Designing a minibinder for a DUF1840 protein

The target is a DUF1840 domain-containing protein from Thiotrichales.

Target sequence: MLVKFTSKSAASVSMFEKDAVRLMKLMGHSGTIPSAVRDKDVAEKLATLESALQGDLTDLVDDSAQSEDDEPPIPIDRRAYPLIELLRTAAATKENVSWDYASGAF

Starting binder: SRELLNSFKELIKLFIKYAKLAGSEYADDLEEYLKFVPKLPLFEAIEDFIQASQMVFMDLEGRLPKSEVDKLRNEFESFVSRFERVKRENQ

The predicted pose of the binder on its target:
């Protein structure tokens, strides 16, 4: 299933549910769909996500030497970048951020 | 249109083929999504998939030779061009 993140002024962000749940948990949310972050809390959730990605990248790099990976791993923050940009815009404009299953999946 | 829906479904099937070749965890997500496509508003479903597919491409680029990923990317870009033309015609 696809999940779509929205705010009033930022371009929406759609991703597969597994990616959405991972990122929601990294920003300190339960991973519930649908849900939201209030405008007043967006900056805190963004900072939590950014901090978790630094810590997780450090842990992932330490453990990334699995057999398939002679190349540098693609950092989790690269996969998170569209959501980070949405959160940055919403924090700057003091907007709510919400998410739900995309396009009438229910 | 029915032609656009069929073309979109064929694109997703192609993503499934490459995801399976790669051993990508996205293969199951793509198969599940394909089943729901006929029930979704078509233009919105396509726009959502275009964005979600970027994460799939990043995963495939780490798992498959560039030449294989380029085959999928060429078909994807061809589809997106047709979709944008159809979208303009319906404005």

All structures and binding effects described here are computed predictions, not measurements.

1. What follows from changing glutamate 44 to histidine, aspartate 48 to leucine and aspartate 59 to glutamate in the binder's third helix? Glu44 grazes target Ser103, Asp48 salt-bridges target Lys4 and hydrogen-bonds Ser14 and Ser103, and Asp59 pairs with target Arg79. Prediction: The variant ranks lower than its parent, the starting design. Glu59 keeps its salt bridge and His44 and Leu48 rest against target Lys4, but packing probably cannot replace Asp48's polar bonds.

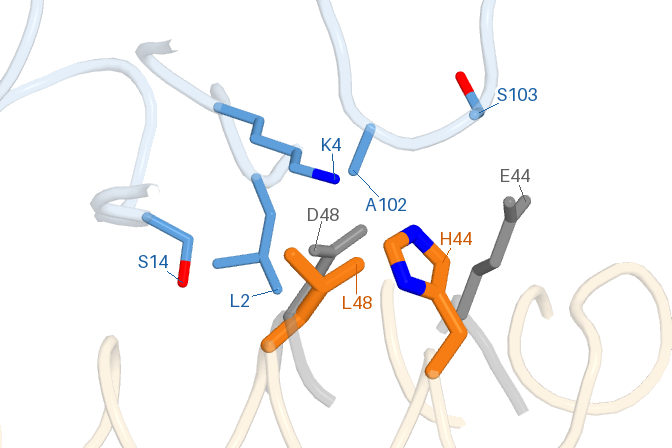
Aspartate 48 to leucine and glutamate 44 to histidine near target Lys4, Ser14 and Ser103, with old side chains gray, new ones orange and target residues blue. Dashes in these pictures mark polar contacts in a single prediction; the text goes by what most predictions agree on, which may be fewer bonds.

2. What about phenylalanine 36 to arginine in helix 2 and glutamate 61 to aspartate in helix 3? Only Phe36 steadily touches the target, at Met1. Prediction: The calculation disfavors the pair. Arg36 still meets Met1, but bonds elsewhere to target Lys18 and Ser103 disappear, possibly explaining the drop.

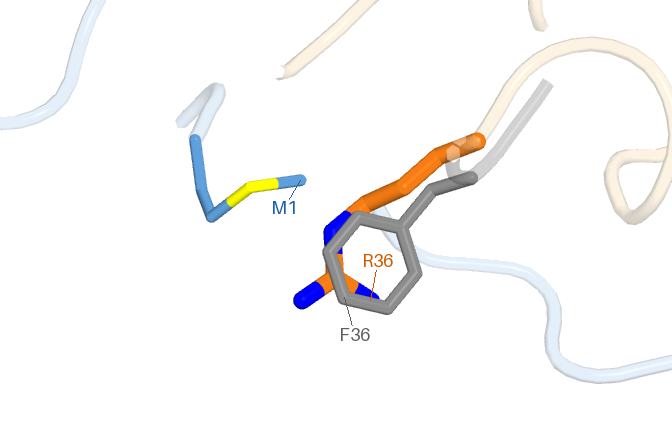
Phenylalanine 36 to arginine beside target Met1.

3. How does helix 3 take methionine 55 to tyrosine and arginine 63 to lysine? Met55 lies against target Met15, Asp19 and Arg79, while Arg63 has no lasting contact. Prediction: The rank is essentially unchanged, and the parent stays. Tyr55 hydrogen-bonds Arg79's backbone while binder Met58 loses touch with that arginine, perhaps an even trade.

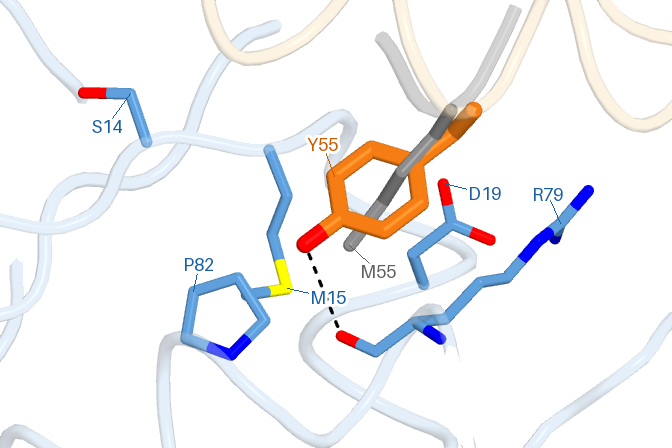
Methionine 55 to tyrosine among target Met15, Asp19 and Arg79.

4. What if methionine 55 to aspartate comes with alanine 27 to glutamate in helix 2 and glutamine 54 to lysine in helix 3? Only Met55 engages the target, as before. Prediction: The set is predicted to improve binding and becomes the parent. Asp55 touches target Arg79, and binder Glu25 switches its salt bridge from target Lys18 to Arg79. Acid near this arginine may outweigh repulsion from target Asp19, though no change can be credited alone.

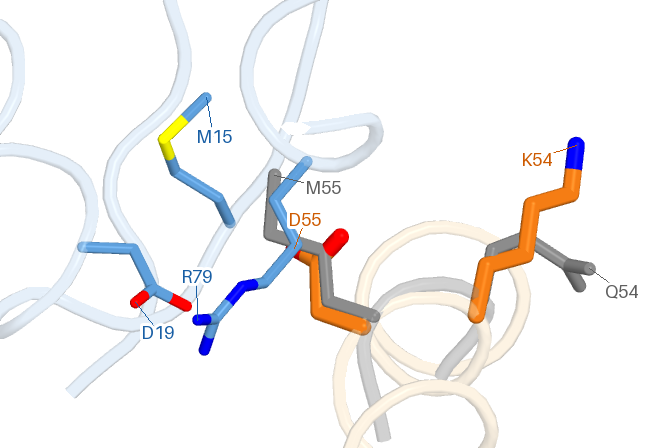
Methionine 55 to aspartate and glutamine 54 to lysine, with target Met15, Asp19 and Arg79.

5. What comes of tyrosine 26 to asparagine, glutamate 44 to histidine and glutamine 51 to valine? Tyr26, in helix 2, covers target Phe16 and hydrogen-bonds Asp19 and Arg79. In helix 3, Glu44 grazes target Ser103, while Gln51 touches target Val13 and bonds to Ser14's backbone. Prediction: The variant ranks far lower. No reliable bound arrangement emerges, plausibly because asparagine lacks the ring and valine the hydrogen-bonding amide.

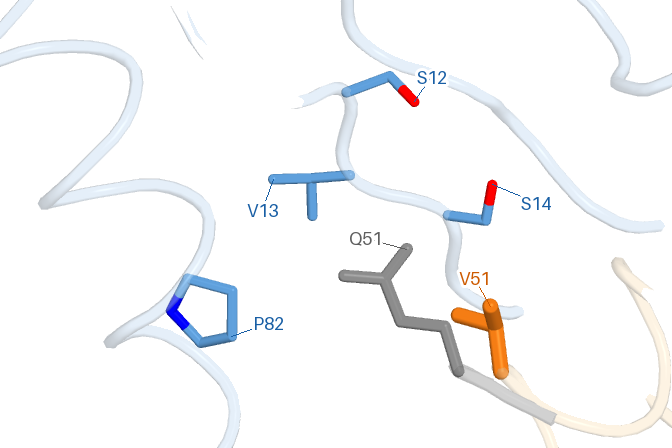
Glutamine 51 to valine, laid onto the parent's pose near target Ser12, Val13 and Ser14.

6. How do aspartate 55 to tyrosine and methionine 58 to aspartate fare in helix 3? Both old residues touch target Arg79, and Met58 also reaches target Arg78. Prediction: The pair is predicted to destabilize the complex. Tyr55 adds contacts with target Met15 and Asp19, but Asp58 hardly reaches either arginine, suggesting that methionine's length matters.

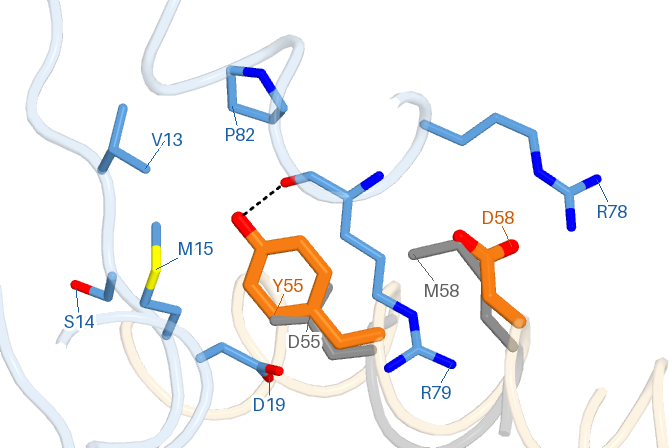
Aspartate 55 to tyrosine and methionine 58 to aspartate near target Met15, Asp19, Arg78 and Arg79.

7. What happens with phenylalanine 36 to leucine and glutamate 44 to methionine? Phe36 rests on target Met1, and Glu44 brushes target Ser103. Prediction: The design ranks lower. Leu36 retains Met1, and Met44 only skims target Lys4 and Ala102. The contacts offer no clear explanation.

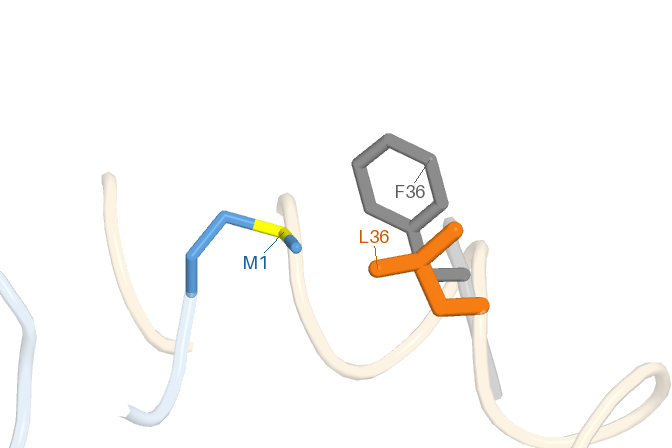
Phenylalanine 36 to leucine beside target Met1.

8. Where do glutamate 44 to methionine, alanine 45 to leucine and aspartate 55 to isoleucine lead? Along helix 3, the first two brush target Ser103, and Asp55 meets target Arg79. Prediction: The calculation strongly disfavors them. Met44 finds no partner, Leu45 presses on Ser103 and Ile55 keeps Arg79, while contacts elsewhere with target Val13 and Met15 vanish. Added bulk may shift the helix, and the lost acid may also count.

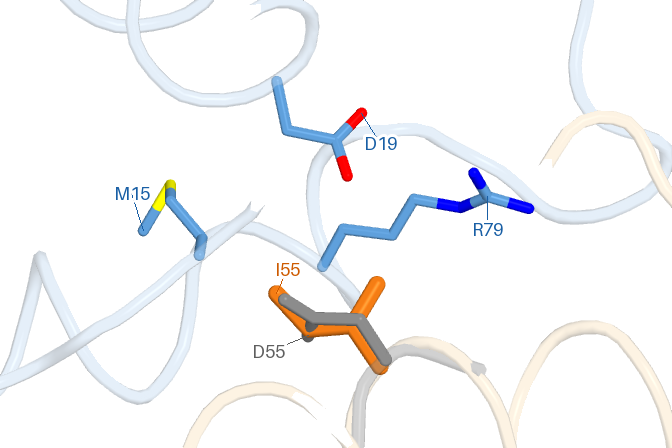
Aspartate 55 to isoleucine near target Met15, Asp19 and Arg79, with the parent laid onto the new pose.

9. What about proline 41 to lysine and aspartate 59 to glutamate? Pro41, in the loop between helices 2 and 3, touches target Ser103, while Asp59 now lacks a steady partner. Prediction: The pair is predicted to stabilize the complex greatly and is carried forward as the parent. Lys41 lies against target Ser103 and Gly104 and forms a backbone-to-backbone hydrogen bond with Ser103, while Glu59 stays unengaged. Unlike proline, lysine has a backbone NH and more freedom to turn, a likely but unisolated cause.

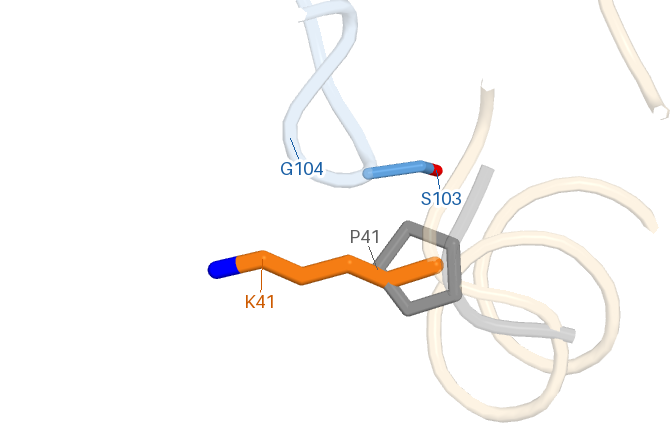
Proline 41 to lysine beside target Ser103 and Gly104.

10. What results from glutamate 25 to threonine, lysine 39 to isoleucine and glutamate 44 to asparagine? Glu25, in the loop before helix 2, salt-bridges target Lys18 and Arg79. Lys39, ending that helix, grazes target Gly104, and Glu44 touches target Ser103. Prediction: The variant ranks far lower. Thr25 hydrogen-bonds Lys18 but carries no charge, and binder Lys41 releases Ser103. Both losses probably contribute.

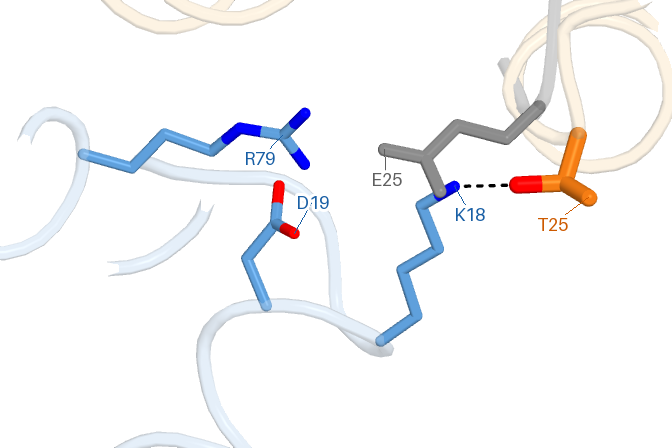
Glutamate 25 to threonine near target Lys18, Asp19 and Arg79.

11. And glutamate 25 to proline, lysine 39 to arginine and alanine 45 to arginine? Glu25 holds those same salt bridges, while Lys39 and Ala45 skim target Gly104 and Ser103, respectively. Prediction: These changes are predicted to impair binding severely. Pro25 merely touches target Lys18, Arg39 has no partner, and Arg45 approaches target Lys4. Lost attraction and new repulsion are the likely costs.

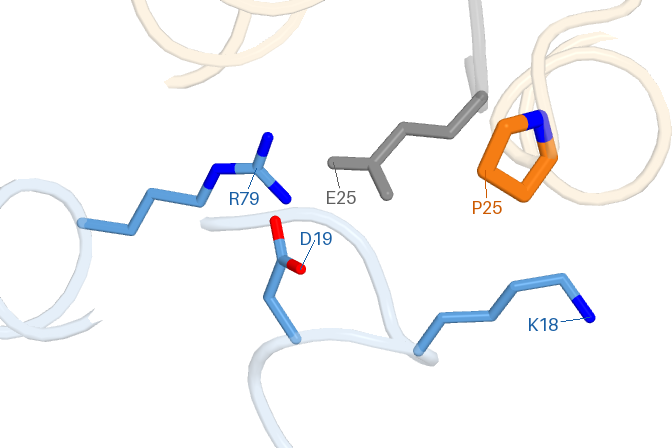
Glutamate 25 to proline near target Lys18, Asp19 and Arg79.

12. How do leucine 5 to phenylalanine in helix 1, proline 38 to glycine in helix 2 and lysine 41 to glycine compare with the parent? Only Lys41 engages the target, at Ser103 and Gly104. Prediction: They are heavily disfavored by the calculation. None of the new residues holds the target. Glycine also has a backbone NH, but the two glycines may leave the loop too mobile to use it.

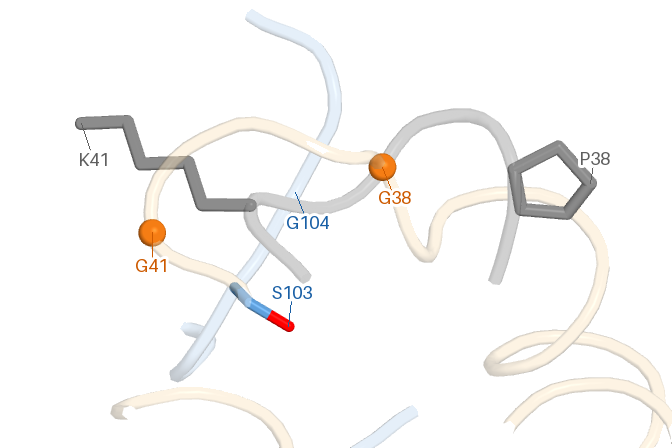
Lysine 41 to glycine and proline 38 to glycine, with target Ser103 and Gly104.

13. What follows from leucine 40 to tyrosine and aspartate 48 to alanine? Leu40, in the loop, nestles against target Ser103 and Ala105, and Asp48 bonds to target Lys4, Ser14 and Ser103. Prediction: The pair is predicted to destabilize the complex sharply. Both new residues make only glancing contact, and binder Lys41 loses Ser103. As in round 1, removing Asp48's polar network is a probable cause, though tyrosine may also fit poorly.

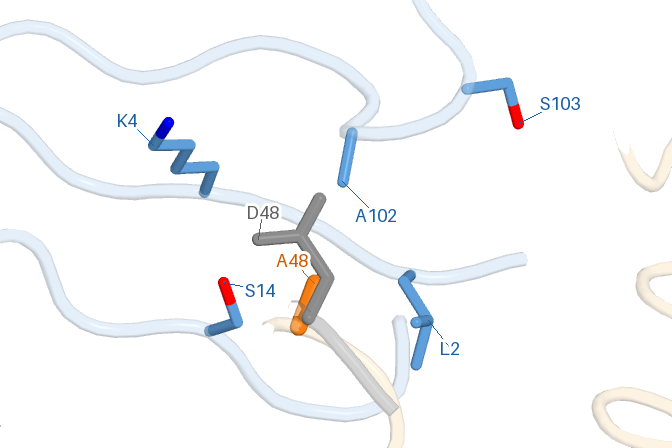
Aspartate 48 to alanine near target Lys4, Ser14 and Ser103.

14. What if the loop takes leucine 40 to arginine and lysine 41 to arginine? Together, the old residues cover target Ser103, Gly104 and Ala105. Prediction: The design ranks lower. Neither arginine keeps a steady contact, and binder Asp48 loses a hydrogen bond to Ser103. Positive charge alone seems insufficient to seat this loop.

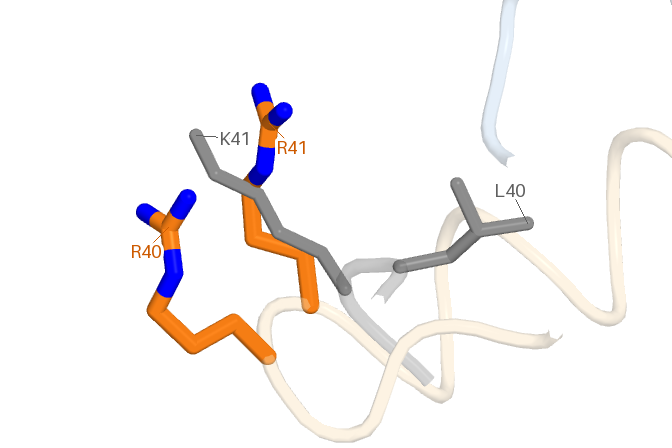
Leucine 40 to arginine and lysine 41 to arginine, with the parent laid onto the new pose and no target residue near enough to draw.

15. What comes of phenylalanine 36 to asparagine, lysine 41 to glycine and aspartate 55 to tyrosine? Their main target partners are Met1, Ser103 and Arg79, respectively. Prediction: The set is predicted to impair binding greatly. Tyr55 bonds to Arg79's backbone, but Asn36 scarcely reaches Met1, and binder Gly41 and Leu40 let go. The detached loop is again a plausible cause.

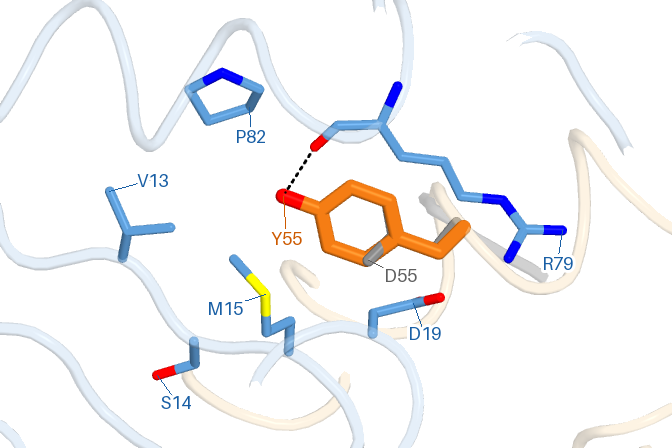
Aspartate 55 to tyrosine among target Met15, Asp19 and Arg79.

16. How do tyrosine 26 to threonine, glutamine 51 to glutamate and valine 56 to methionine fare? Tyr26 and helix 3's Val56 both touch target Phe16, and Gln51 bonds to the target backbone at Ser12 and Ser14. Prediction: The calculation strongly disfavors them. The binder cannot be placed with confidence. As in round 5, positions 26 and 51 change together, so either or both may be responsible, as may Met56.

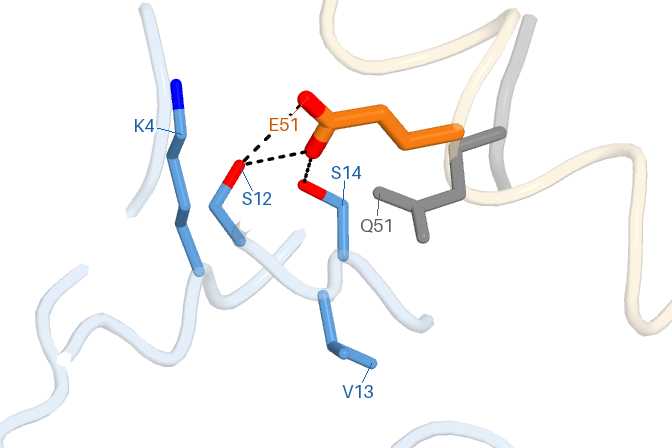
Glutamine 51 to glutamate near target Lys4, Ser12, Val13 and Ser14.

17. What happens with glutamate 32 to aspartate in helix 2 and methionine 58 to alanine? Glu32 hydrogen-bonds the backbone of target Met1, and Met58 lies along target Arg78 and Arg79. Prediction: The variant ranks far lower. Asp32 touches Met1 without that bond, Ala58 reaches neither arginine, and binder Lys41 loses its backbone bond. Both replacements appear too short.

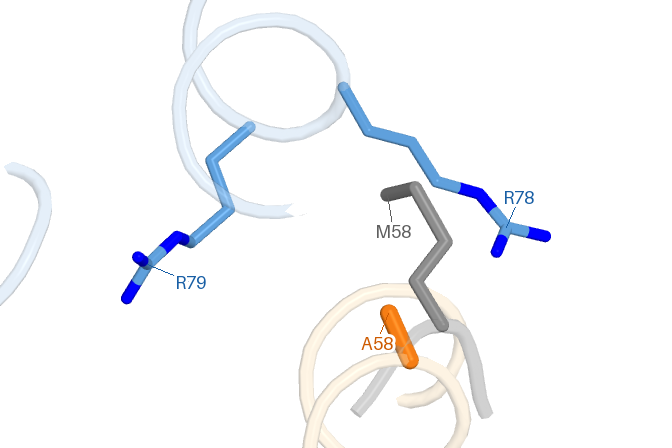
Methionine 58 to alanine near target Arg78 and Arg79.

The best design comes from round 9 and ranks far higher than the start. It carries alanine 27 to glutamate, glutamine 54 to lysine and methionine 55 to aspartate from round 4, plus proline 41 to lysine and aspartate 59 to glutamate.

Final binder: SRELLNSFKELIKLFIKYAKLAGSEYEDDLEEYLKFVPKLKLFEAIEDFIQASKDVFMELEGRLPKSEVDKLRNEFESFVSRFERVKRENQ

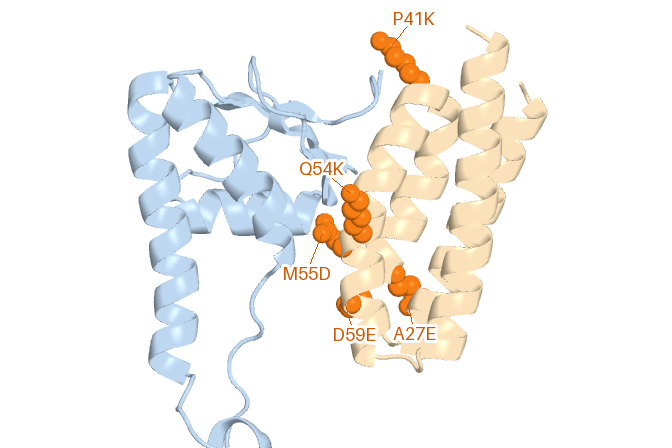
The final complex, with the target pale blue, the binder pale orange and side chains that differ from the start as orange spheres.

The predictions favor a binder with a hydrophobic center and polar edges. Tyr26, Leu30, Ala52 and Val56 surround target Phe16, while aromatic Tyr33 and Phe36 cover target Leu2 and Met1. Acids at binder positions 25, 29 and 55 face target Lys18 or Arg79, and the long Met58 lies along target Arg78 and Arg79. Asp48 ties together target Lys4, Ser14 and Ser103, and Glu32 and Gln51 reach the target's backbone. In the loop, the favored pairing is Leu40 with a residue at 41, such as lysine, whose backbone bonds to target Ser103.

The calculation disfavors designs that remove those acids, shorten residues 26, 32 or 58, enlarge Ala45 or put glycine at 41. Because every round combines changes, these preferences remain inferences.